# Changing a minibinder against a carboxymuconolactone decarboxylase-like protein

The target is a carboxymuconolactone decarboxylase-like domain-containing protein from leotiomyceta.

Target sequence: MPLDESQEQLRQQFIGLRGLWTPEWEAILTLSPAYFEAYLKLRAASQNKNHLQPKVQEFIFIAVAASPTHIHVPGIKAHIQAALKLGATTAEITEVIGLTTLLGIHTVTLGAPILLELMEEEGIVHSSGVDESERQRIKDSFIRQRGFWTDTWNPILDFDPHFFQAYVDFSSLPSKTNVLNPKDRELITCAFDAATTHLYARGTKIHMRNALKLGATPGEIMEMLELTMLMGIDGVVVASPLLLNQLELEETRPNGTNSEEVVEAEGARPETNHHF

Starting binder: SIDDLLDDLFEKNTALAEEDEDFEELAMTLGLDADAGAQNTLNNAQTLAVYADNSLKEMEEEGSDDEDLKEAYEEVKEAAEALIEAAEEELAQ

Predicted starting complex, target first:
Amino acid sequence: MPLDESQEQLRQQFIGLRGLWTPEWEAILTLSPAYFEAYLKLRAASQNKNHLQPKVQEFIFIAVAASPTHIHVPGIKAHIQAALKLGATTAEITEVIGLTTLLGIHTVTLGAPILLELMEEEGIVHSSGVDESERQRIKDSFIRQRGFWTDTWNPILDFDPHFFQAYVDFSSLPSKTNVLNPKDRELITCAFDAATTHLYARGTKIHMRNALKLGATPGEIMEMLELTMLMGIDGVVVASPLLLNQLELEETRPNGTNSEEVVEAEGARPETNHHF
Amino acid sequence: SIDDLLDDLFEKNTALAEEDEDFEELAMTLGLDADAGAQNTLNNAQTLAVYADNSLKEMEEEGSDDEDLKEAYEEVKEAAEALIEAAEEELAQ
Repeated sequence: MPLDESQEQLRQQFIGLRGLWTPEWEAILTLSPAYFEAYLKLRAASQNKNHLQPKVQEFIFIAVAASPTHIHVPGIKAHIQAALKLGATTAEITEVIGLTTLLGIHTVTLGAPILLELMEEEGIVHSSGVDESERQRIKDSFIRQRGFWTDTWNPILDFDPHFFQAYVDFSSLPSKTNVLNPKDRELITCAFDAATTHLYARGTKIHMRNALKLGATPGEIMEMLELTMLMGIDGVVVASPLLLNQLELEETRPNGTNSEEVVEAEGARPETNHHF
Repeated sequence: SIDDLLDDLFEKNTALAEEDEDFEELAMTLGLDADAGAQNTLNNAQTLAVYADNSLKEMEEEGSDDEDLKEAYEEVKEAAEALIEAAEEELAQ
């Protein structure tokens, strides 16, 4: 059966918040209209503040969903579509997605200094396989493509200079377009550092302070955090259609009345139902 | 030359990164590339000038006495401002 009038009103409110109507969202609305409505009020409380332009709100949603610690495909799809409808360019969206790769290098920046420390303690020596002139060339390449040097890269450069060169070349390509506002880049990066799947307090503070130094307001920053927390619905988005499909399978079983009797006798379901 | 001004800025950026972890992280994502042309140079120099200026204002408001950090920001700001002028002149041609 089609949605009833009250359900259709809730569907229209979701679309009004730039939601993409999908079977997943219809499953949530079917299972609990009250929960769906409460979610809409929560989303509207952040999104309708409009401290951030709608396009930037969508960039935050994309980056959080596409983060390697999350990878929520339904959200990526919905928010790319919303960003494109708002006039976002391919270059802008590509840069947003590319920013999420920052998390990948952290395995090496964390682990390489630890490895070098342990090697020194154990008396283990490693040869990089390159001479000093090639090492310096690779370092100079970084400086030309990043505009600075820091000794924090020495563990990687010294241990595996060929990998470091490849990383420098790889990581510089998205930034050559340079189409995102620098303030917005800091807000977007802060969002996926703060995301519940990462919770990286040090990076969150650094990018938040840099956003402030680039002119971000406290309202913009709080809105970014509020939009980011909405990722908490993503498990419900994935799980709700699976639950609904299973309930439909139980209704069509040849012995459905016996199954209903067992479920009713257990009665304990009320505790689980109030959580949705 | 723009190349000479870029080299000077990169030296000042390196000195600032030694003093300020927040700046180091900004520079990693800034998109500055010596070979990307005058528009990239202008955009990034403008960002660096704004960042340095606001950092200096914050230090003054807080009453900071970290003279090494203050000097590092002042030098980046001055190098960025010189680069802005040079990049604008090149783009006007």

Every structure and binding outcome here comes from prediction, and none has been measured.

## L32M

What happens when a binder loop leucine becomes methionine? L32M scores level with the starting design, which stays in place. L32 only grazes the target's R144 to G147 stretch, whereas M32 makes a backbone-to-backbone hydrogen bond with target R146. Binder L26 meanwhile loses contact with target E186. The new bond needs no particular side chain, and the two flexible, greasy residues seem interchangeable here.

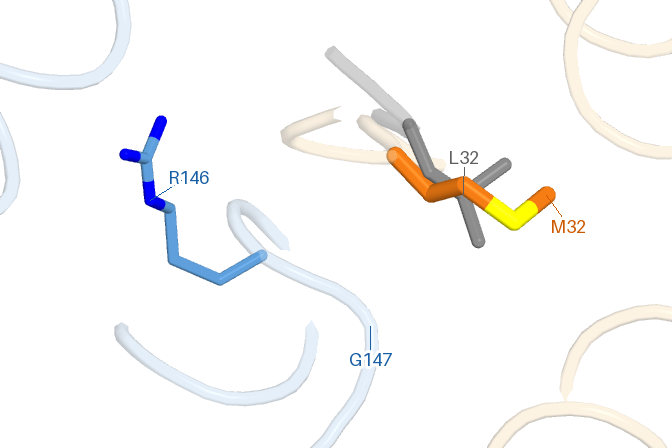
L32M beside target R146 and G147, with the old side chain in gray, the new one in orange and target residues in blue. In every panel, a dashed line is a polar contact in that particular model; some don't hold up in repeat predictions, and the text doesn't count them.

## N13I

How does isoleucine fare in place of asparagine in the binder's first helix? N13I is predicted to bind far more weakly and is dropped. N13 hydrogen-bonds to the backbone of target G147 and rests against F148, both in a loop. Isoleucine's side chain cannot make that bond, which may be why the mutant has no reliable modelled placement.

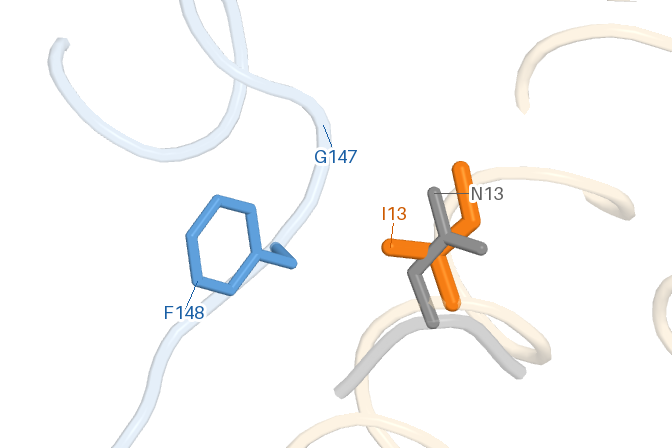
N13I with target G147 and F148.

## N40A

What about trimming an asparagine in the binder's third helix? With N40A, predicted affinity is essentially unchanged, so the starting design stands. N40 brushes target K176 and N178, and alanine still brushes N178. Binder M28 and L32 gain backbone hydrogen bonds to target R146 and G147, while binder T29 loses one to target R185. The amide apparently contributes little at this stage.

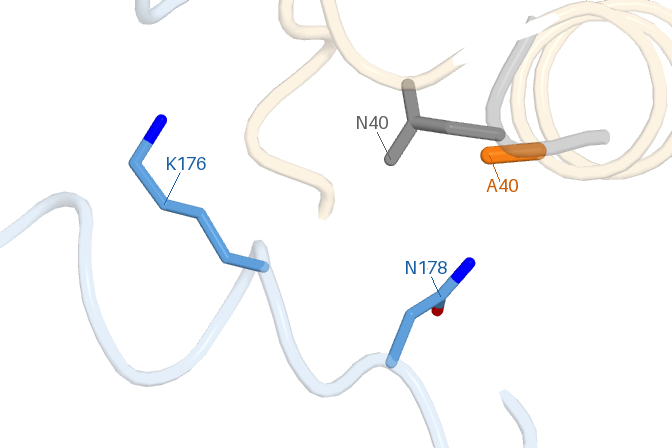
N40A with target K176 and N178.

## E18M

Suppose a glutamate in the first helix becomes methionine? E18M is a predicted gain and becomes the best design so far. E18 has no lasting contact with the target, but M18 lies against target T150. An uncharged, flexible chain plausibly suits threonine's methyl group, although binder A17 and M28 lose contacts with target F148 and F142, respectively.

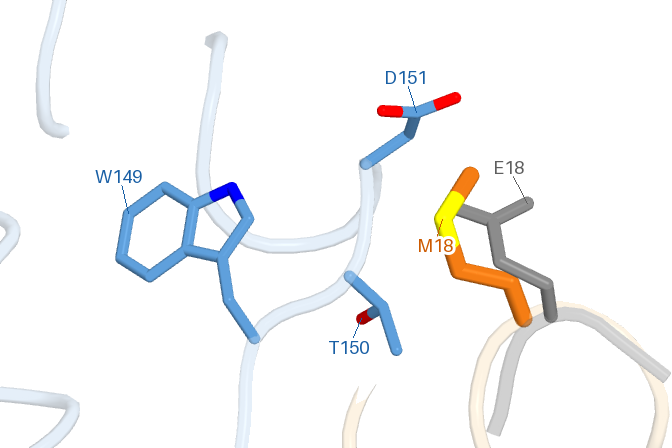
E18M with target W149, T150 and D151.

## T14D/L32F

What comes of an aspartate in the first helix together with a phenylalanine in the loop? T14D/L32F scores far below the E18M design and is discarded. Binder T14 had hydrogen-bonded to the backbone of target W149 and leaned against that residue, while binder L32 had a backbone bond to target R146. The mutant cannot be placed with confidence. Aspartate lacks threonine's hydroxyl and methyl, a possible cause, but this pair alone cannot assign blame.

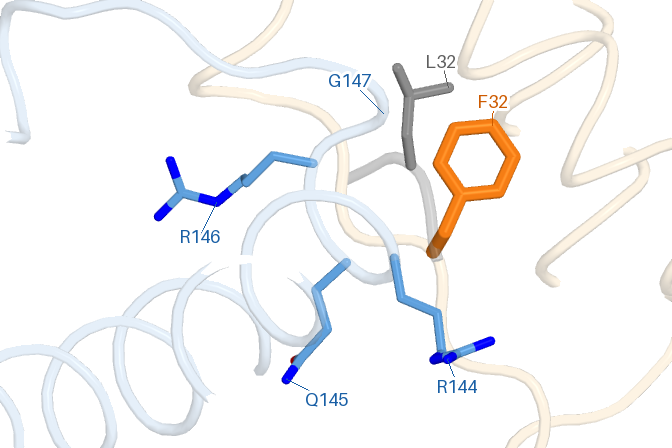
L32F with target R144, Q145, R146 and G147.

## T29W/A34E

How do tryptophan in the second helix and glutamate in the following loop perform? T29W/A34E is predicted to bind worse, so E18M remains the base. Binder T29 had hydrogen-bonded to target E186 and, through backbone, R185. The much larger W29 merely skims target L99, S175 and R185. Binder E34 forms a salt bridge with target R144, replacing alanine's backbone bond and close contact, but binder D35 loses its own bridge to that arginine. The charge pairing thus appears to move along the loop with little to show for it.

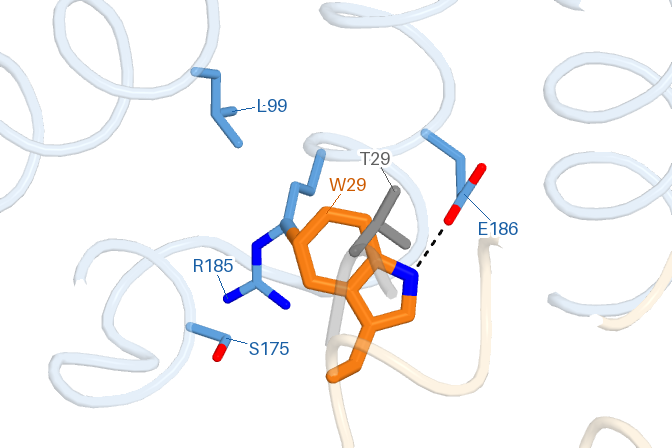
T29W with target L99, S175, R185 and E186, the old binder overlaid on the new pose.

## D33N/D35Y

What follows from neutralizing two loop aspartates? D33N/D35Y brings a large predicted loss and is set aside. Binder D33 and D35 had formed salt bridges with target K176 and R144, respectively. N33 only just reaches target S175, and Y35 finds no stable partner. Negative charge probably helps hold this loop against the basic residues, though the two changes are not separated.

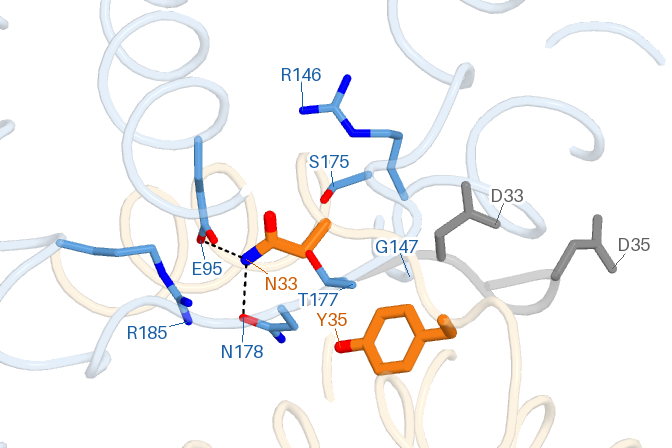
D33N/D35Y with target residues including R146, S175 and R185, the old binder overlaid on the new pose.

## E21N/D33Y

And if the acids replaced are one in the second helix and one in the loop? Predicted affinity is much lower for E21N/D33Y, and neither change is kept. Binder E21 had paired with target R202 and lain along I206, whereas the shorter, neutral N21 hardly reaches either. Binder Y33 gives up the salt bridge to target K176 for a backbone bond to Q145 and contact with R146 and G147. The new contacts apparently cannot repay the lost charge pairing.

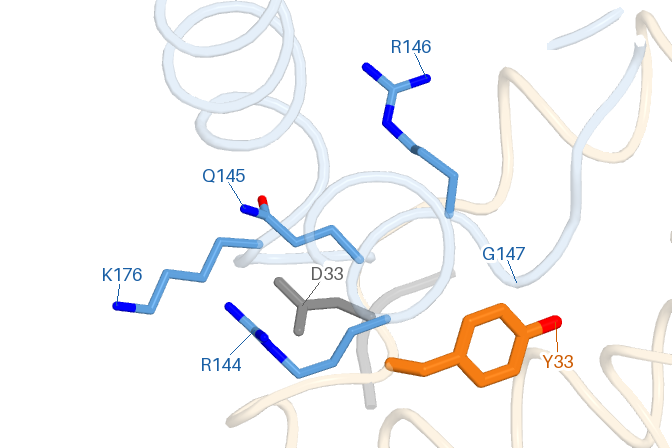
D33Y with target R144 to G147 and K176.

## L32F/A36G

How does phenylalanine at 32 behave alongside a glycine further down the loop? L32F/A36G is predicted to bind more tightly and joins E18M in the best design so far. Binder F32 settles against target Q145, R146 and G147, and the backbone bond at this position shifts from R146 to Q145. A flat ring may suit a surface where glycine leaves the backbone exposed. G36 loses alanine's faint contact with target K176 but could let the loop bend more freely.

Binder N40 and N43 gain hydrogen bonds to the backbone of target K176 and N178, while binder T29 loses its hydrogen bonds and D33 its salt bridge. The credit belongs to the pair, and T14D now looks the likelier culprit in T14D/L32F.

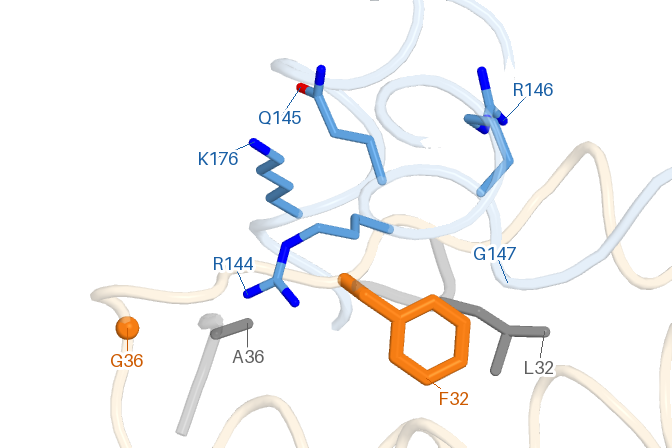
L32F/A36G with target R144 to G147 and K176.

## L30A/F32H

What if that ring becomes histidine and a nearby loop leucine becomes alanine? L30A/F32H scores far below the best design so far, which is retained. Binder L30 had a backbone hydrogen bond to target R146, while A30 only grazes target N178 and R185. H32 bonds to the R146 backbone but lacks phenylalanine's broad contact. Binder D33 regains its bridge to target K176, yet the smaller, less greasy pair may support the loop poorly.

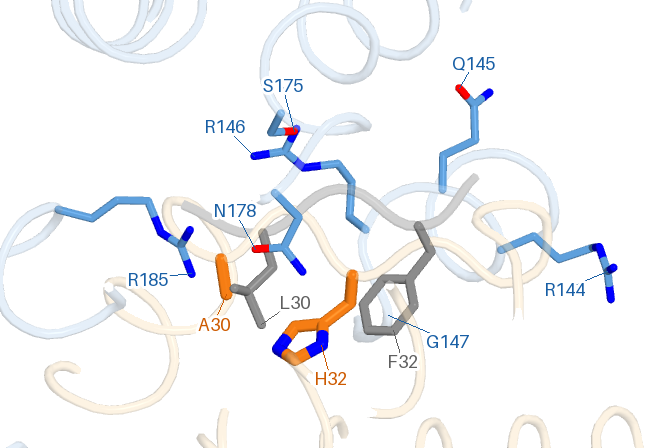
L30A/F32H with target R144 to G147, N178 and R185.

## L26N/D33W

Where does asparagine in the second helix plus tryptophan in the loop lead? L26N/D33W is predicted to bind much worse and goes no further. Binder L26 had rested on target E186, but N26 hydrogen-bonds to target N210, to which binder D22 loses its backbone bond. Binder W33 leaves target K176 for R146 and takes over the Q145 backbone bond from binder F32, which now meets target S171 and S172. The new contacts seem to come by displacing established ones.

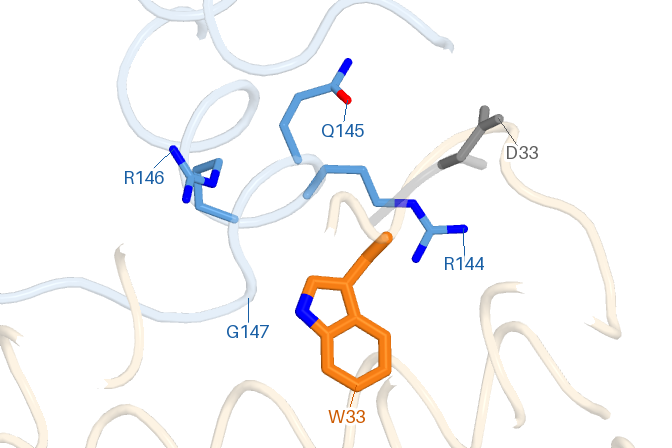
D33W with target R144 to G147, the old binder overlaid on the new pose.

## T41I/N44Y

What do two more hydrophobic residues do in the third helix? T41I/N44Y scores above the best design so far, and both changes are carried forward. Binder position 41 has no steady hold on the target either way. Binder N44 had hydrogen-bonded to target N178, whereas Y44 only brushes R146, G147 and N178.

These contacts do not explain the gain, so the effect may be indirect. Binder T29 recovers its hydrogen bonds to target R185 and E186, and binder G31 gains a backbone bond to target N178. However, binder F32 and N43 lose their backbone bonds, and binder F10 slips off target R144.

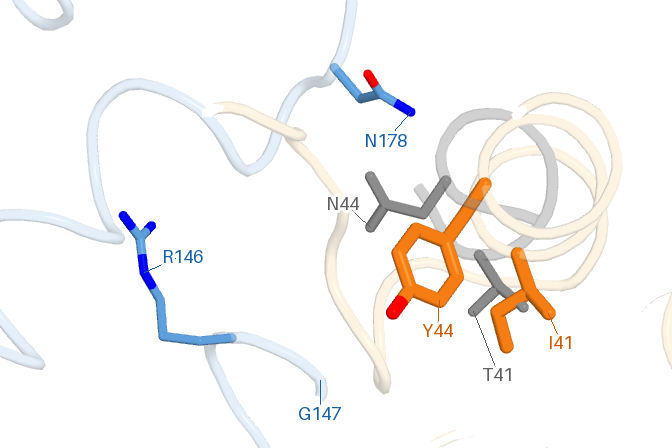
T41I/N44Y with target R146, G147 and N178.

## A27W/T29S

What happens when one second-helix residue grows and another shrinks? A27W/T29S is a large predicted loss and is not adopted. Binder A27 had sat against target F148, with binder T29 bonded to target R185 and E186. No trustworthy pose emerges for the mutant. Serine keeps a hydroxyl, so crowding by tryptophan is a reasonable suspicion, but neither change is tested alone.

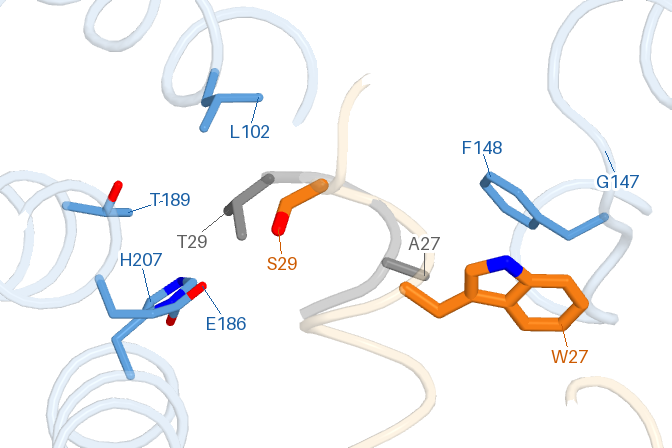
A27W/T29S with target residues including F148, E186 and T189.

## T14Y/G31E

How about tyrosine in the first helix with glutamate in the loop? T14Y/G31E is predicted to bind far more weakly, leaving the best design so far unchanged. Binder Y14 still touches target W149 but trades threonine's bond to that backbone for one to target D151. Binder E31 keeps glycine's backbone bond to target N178 and adds contact with R185. Yet binder E24 and M28 both come away from target F148, and M28 from R146, suggesting that the added bulk unseats the second helix.

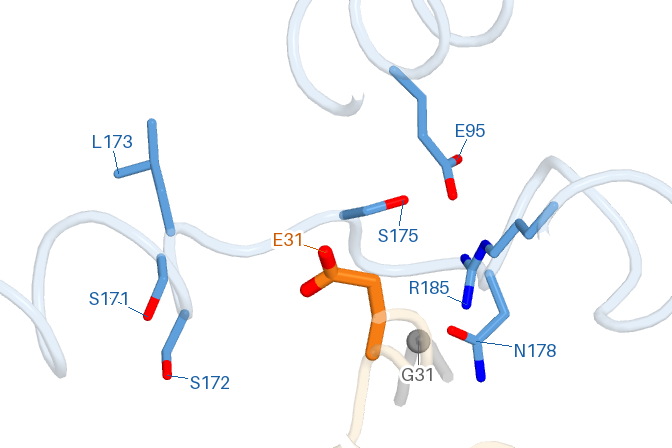
G31E with target residues including S175, N178 and R185.

## Y51T

What is the effect of exchanging a third-helix tyrosine for threonine? Predicted affinity is far lower with Y51T, so tyrosine stays. Binder Y51 hydrogen-bonds to target N210 and lies across N210, K213 and L214 on a helix. Threonine also carries a hydroxyl but probably lacks the reach and surface for either job, and the mutant's position on the target is uncertain.

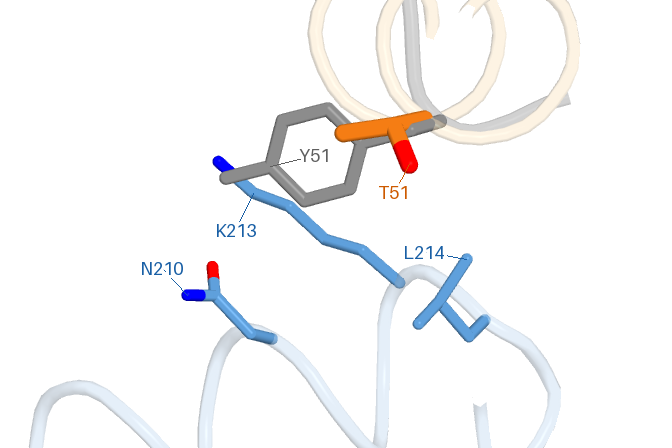
Y51T with target N210, K213 and L214, the mutant overlaid on the earlier design's pose.

## N13K

How does lysine do at position 13 of the first helix? N13K scores far below the best design so far and is dropped. K13 hydrogen-bonds to the backbone of target R146 instead of G147 and gives up the F148 contact. Binder D3, F10 and F32 also lose their respective contacts with target R144, I143 and Q145. Taken with N13I, this suggests that the site needs asparagine's size and geometry as well as its ability to donate a bond.

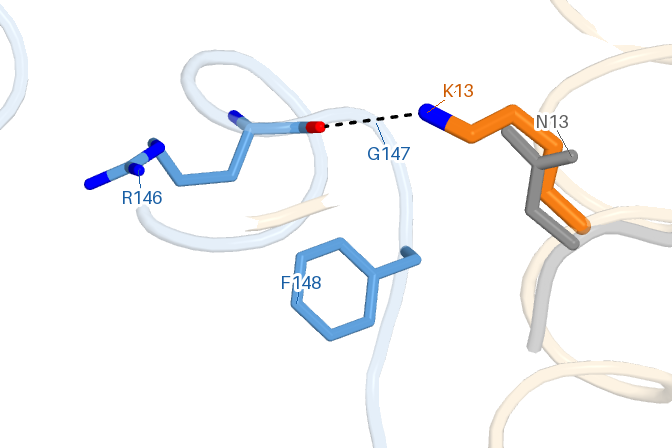
N13K with target R146, G147 and F148.

## F32L

What if loop position 32 returns to leucine? F32L is predicted to bind much worse, and phenylalanine is kept. The ring had covered target Q145, R146 and G147, and without it no dependable pose is found. This single change isolates the value of F32 in the present design. Earlier designs tolerated leucine, so the dependence probably arises from the other changes since adopted.

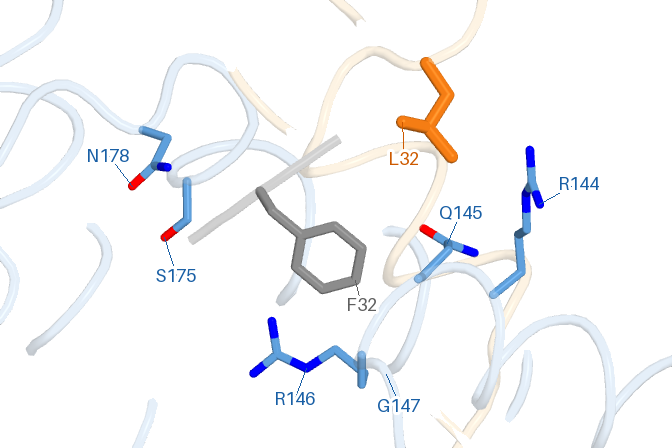
F32L with target R144 to G147, S175 and N178, the mutant overlaid on the earlier design's pose.

## E18M/L32F/A36G/T41I/N44Y

Which design comes out best overall? It is the one carrying these five changes, predicted to bind far better than the start and with a confidently modelled interface.

Final binder: SIDDLLDDLFEKNTALAMEDEDFEELAMTLGFDADGGAQNILNYAQTLAVYADNSLKEMEEEGSDDEDLKEAYEEVKEAAEALIEAAEEELAQ

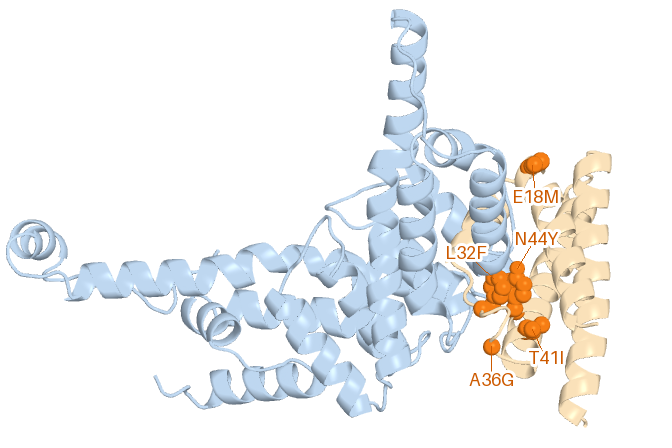
The final complex, with the target in pale blue, the binder in pale orange and side chains that differ from the start as orange spheres.

So what does this target want? Along its I143 to T150 stretch, the predictions favor a close fit to exposed backbone and aromatic residues. That means a compact amide at binder position 13, a small hydroxyl side chain at 14, alanine at 27, methionine at 28 and phenylalanine at 32. On the target's N210 to L214 helix, they favor the long, hydrogen-bonding ring of binder Y51. Single changes support N13, F32 and Y51, while the others rest on paired changes or contacts alone.

Around these, the modelled interface uses binder acids: D3 and D35 for target R144, E21 for R202 and D22 for R209. Binder T29 bonds to target R185 and E186. M18, G36, I41 and Y44 belong to the favored design too, though none holds a firm target contact in the final model.

The predictions argue against replacing N13 with isoleucine or lysine, or removing the rings at 32 and 51. They also disfavor the pairs that neutralize acids at 21, 33 and 35, or that put bulkier residues at 14, 27, 29 and 31, even where the newcomer makes contacts of its own.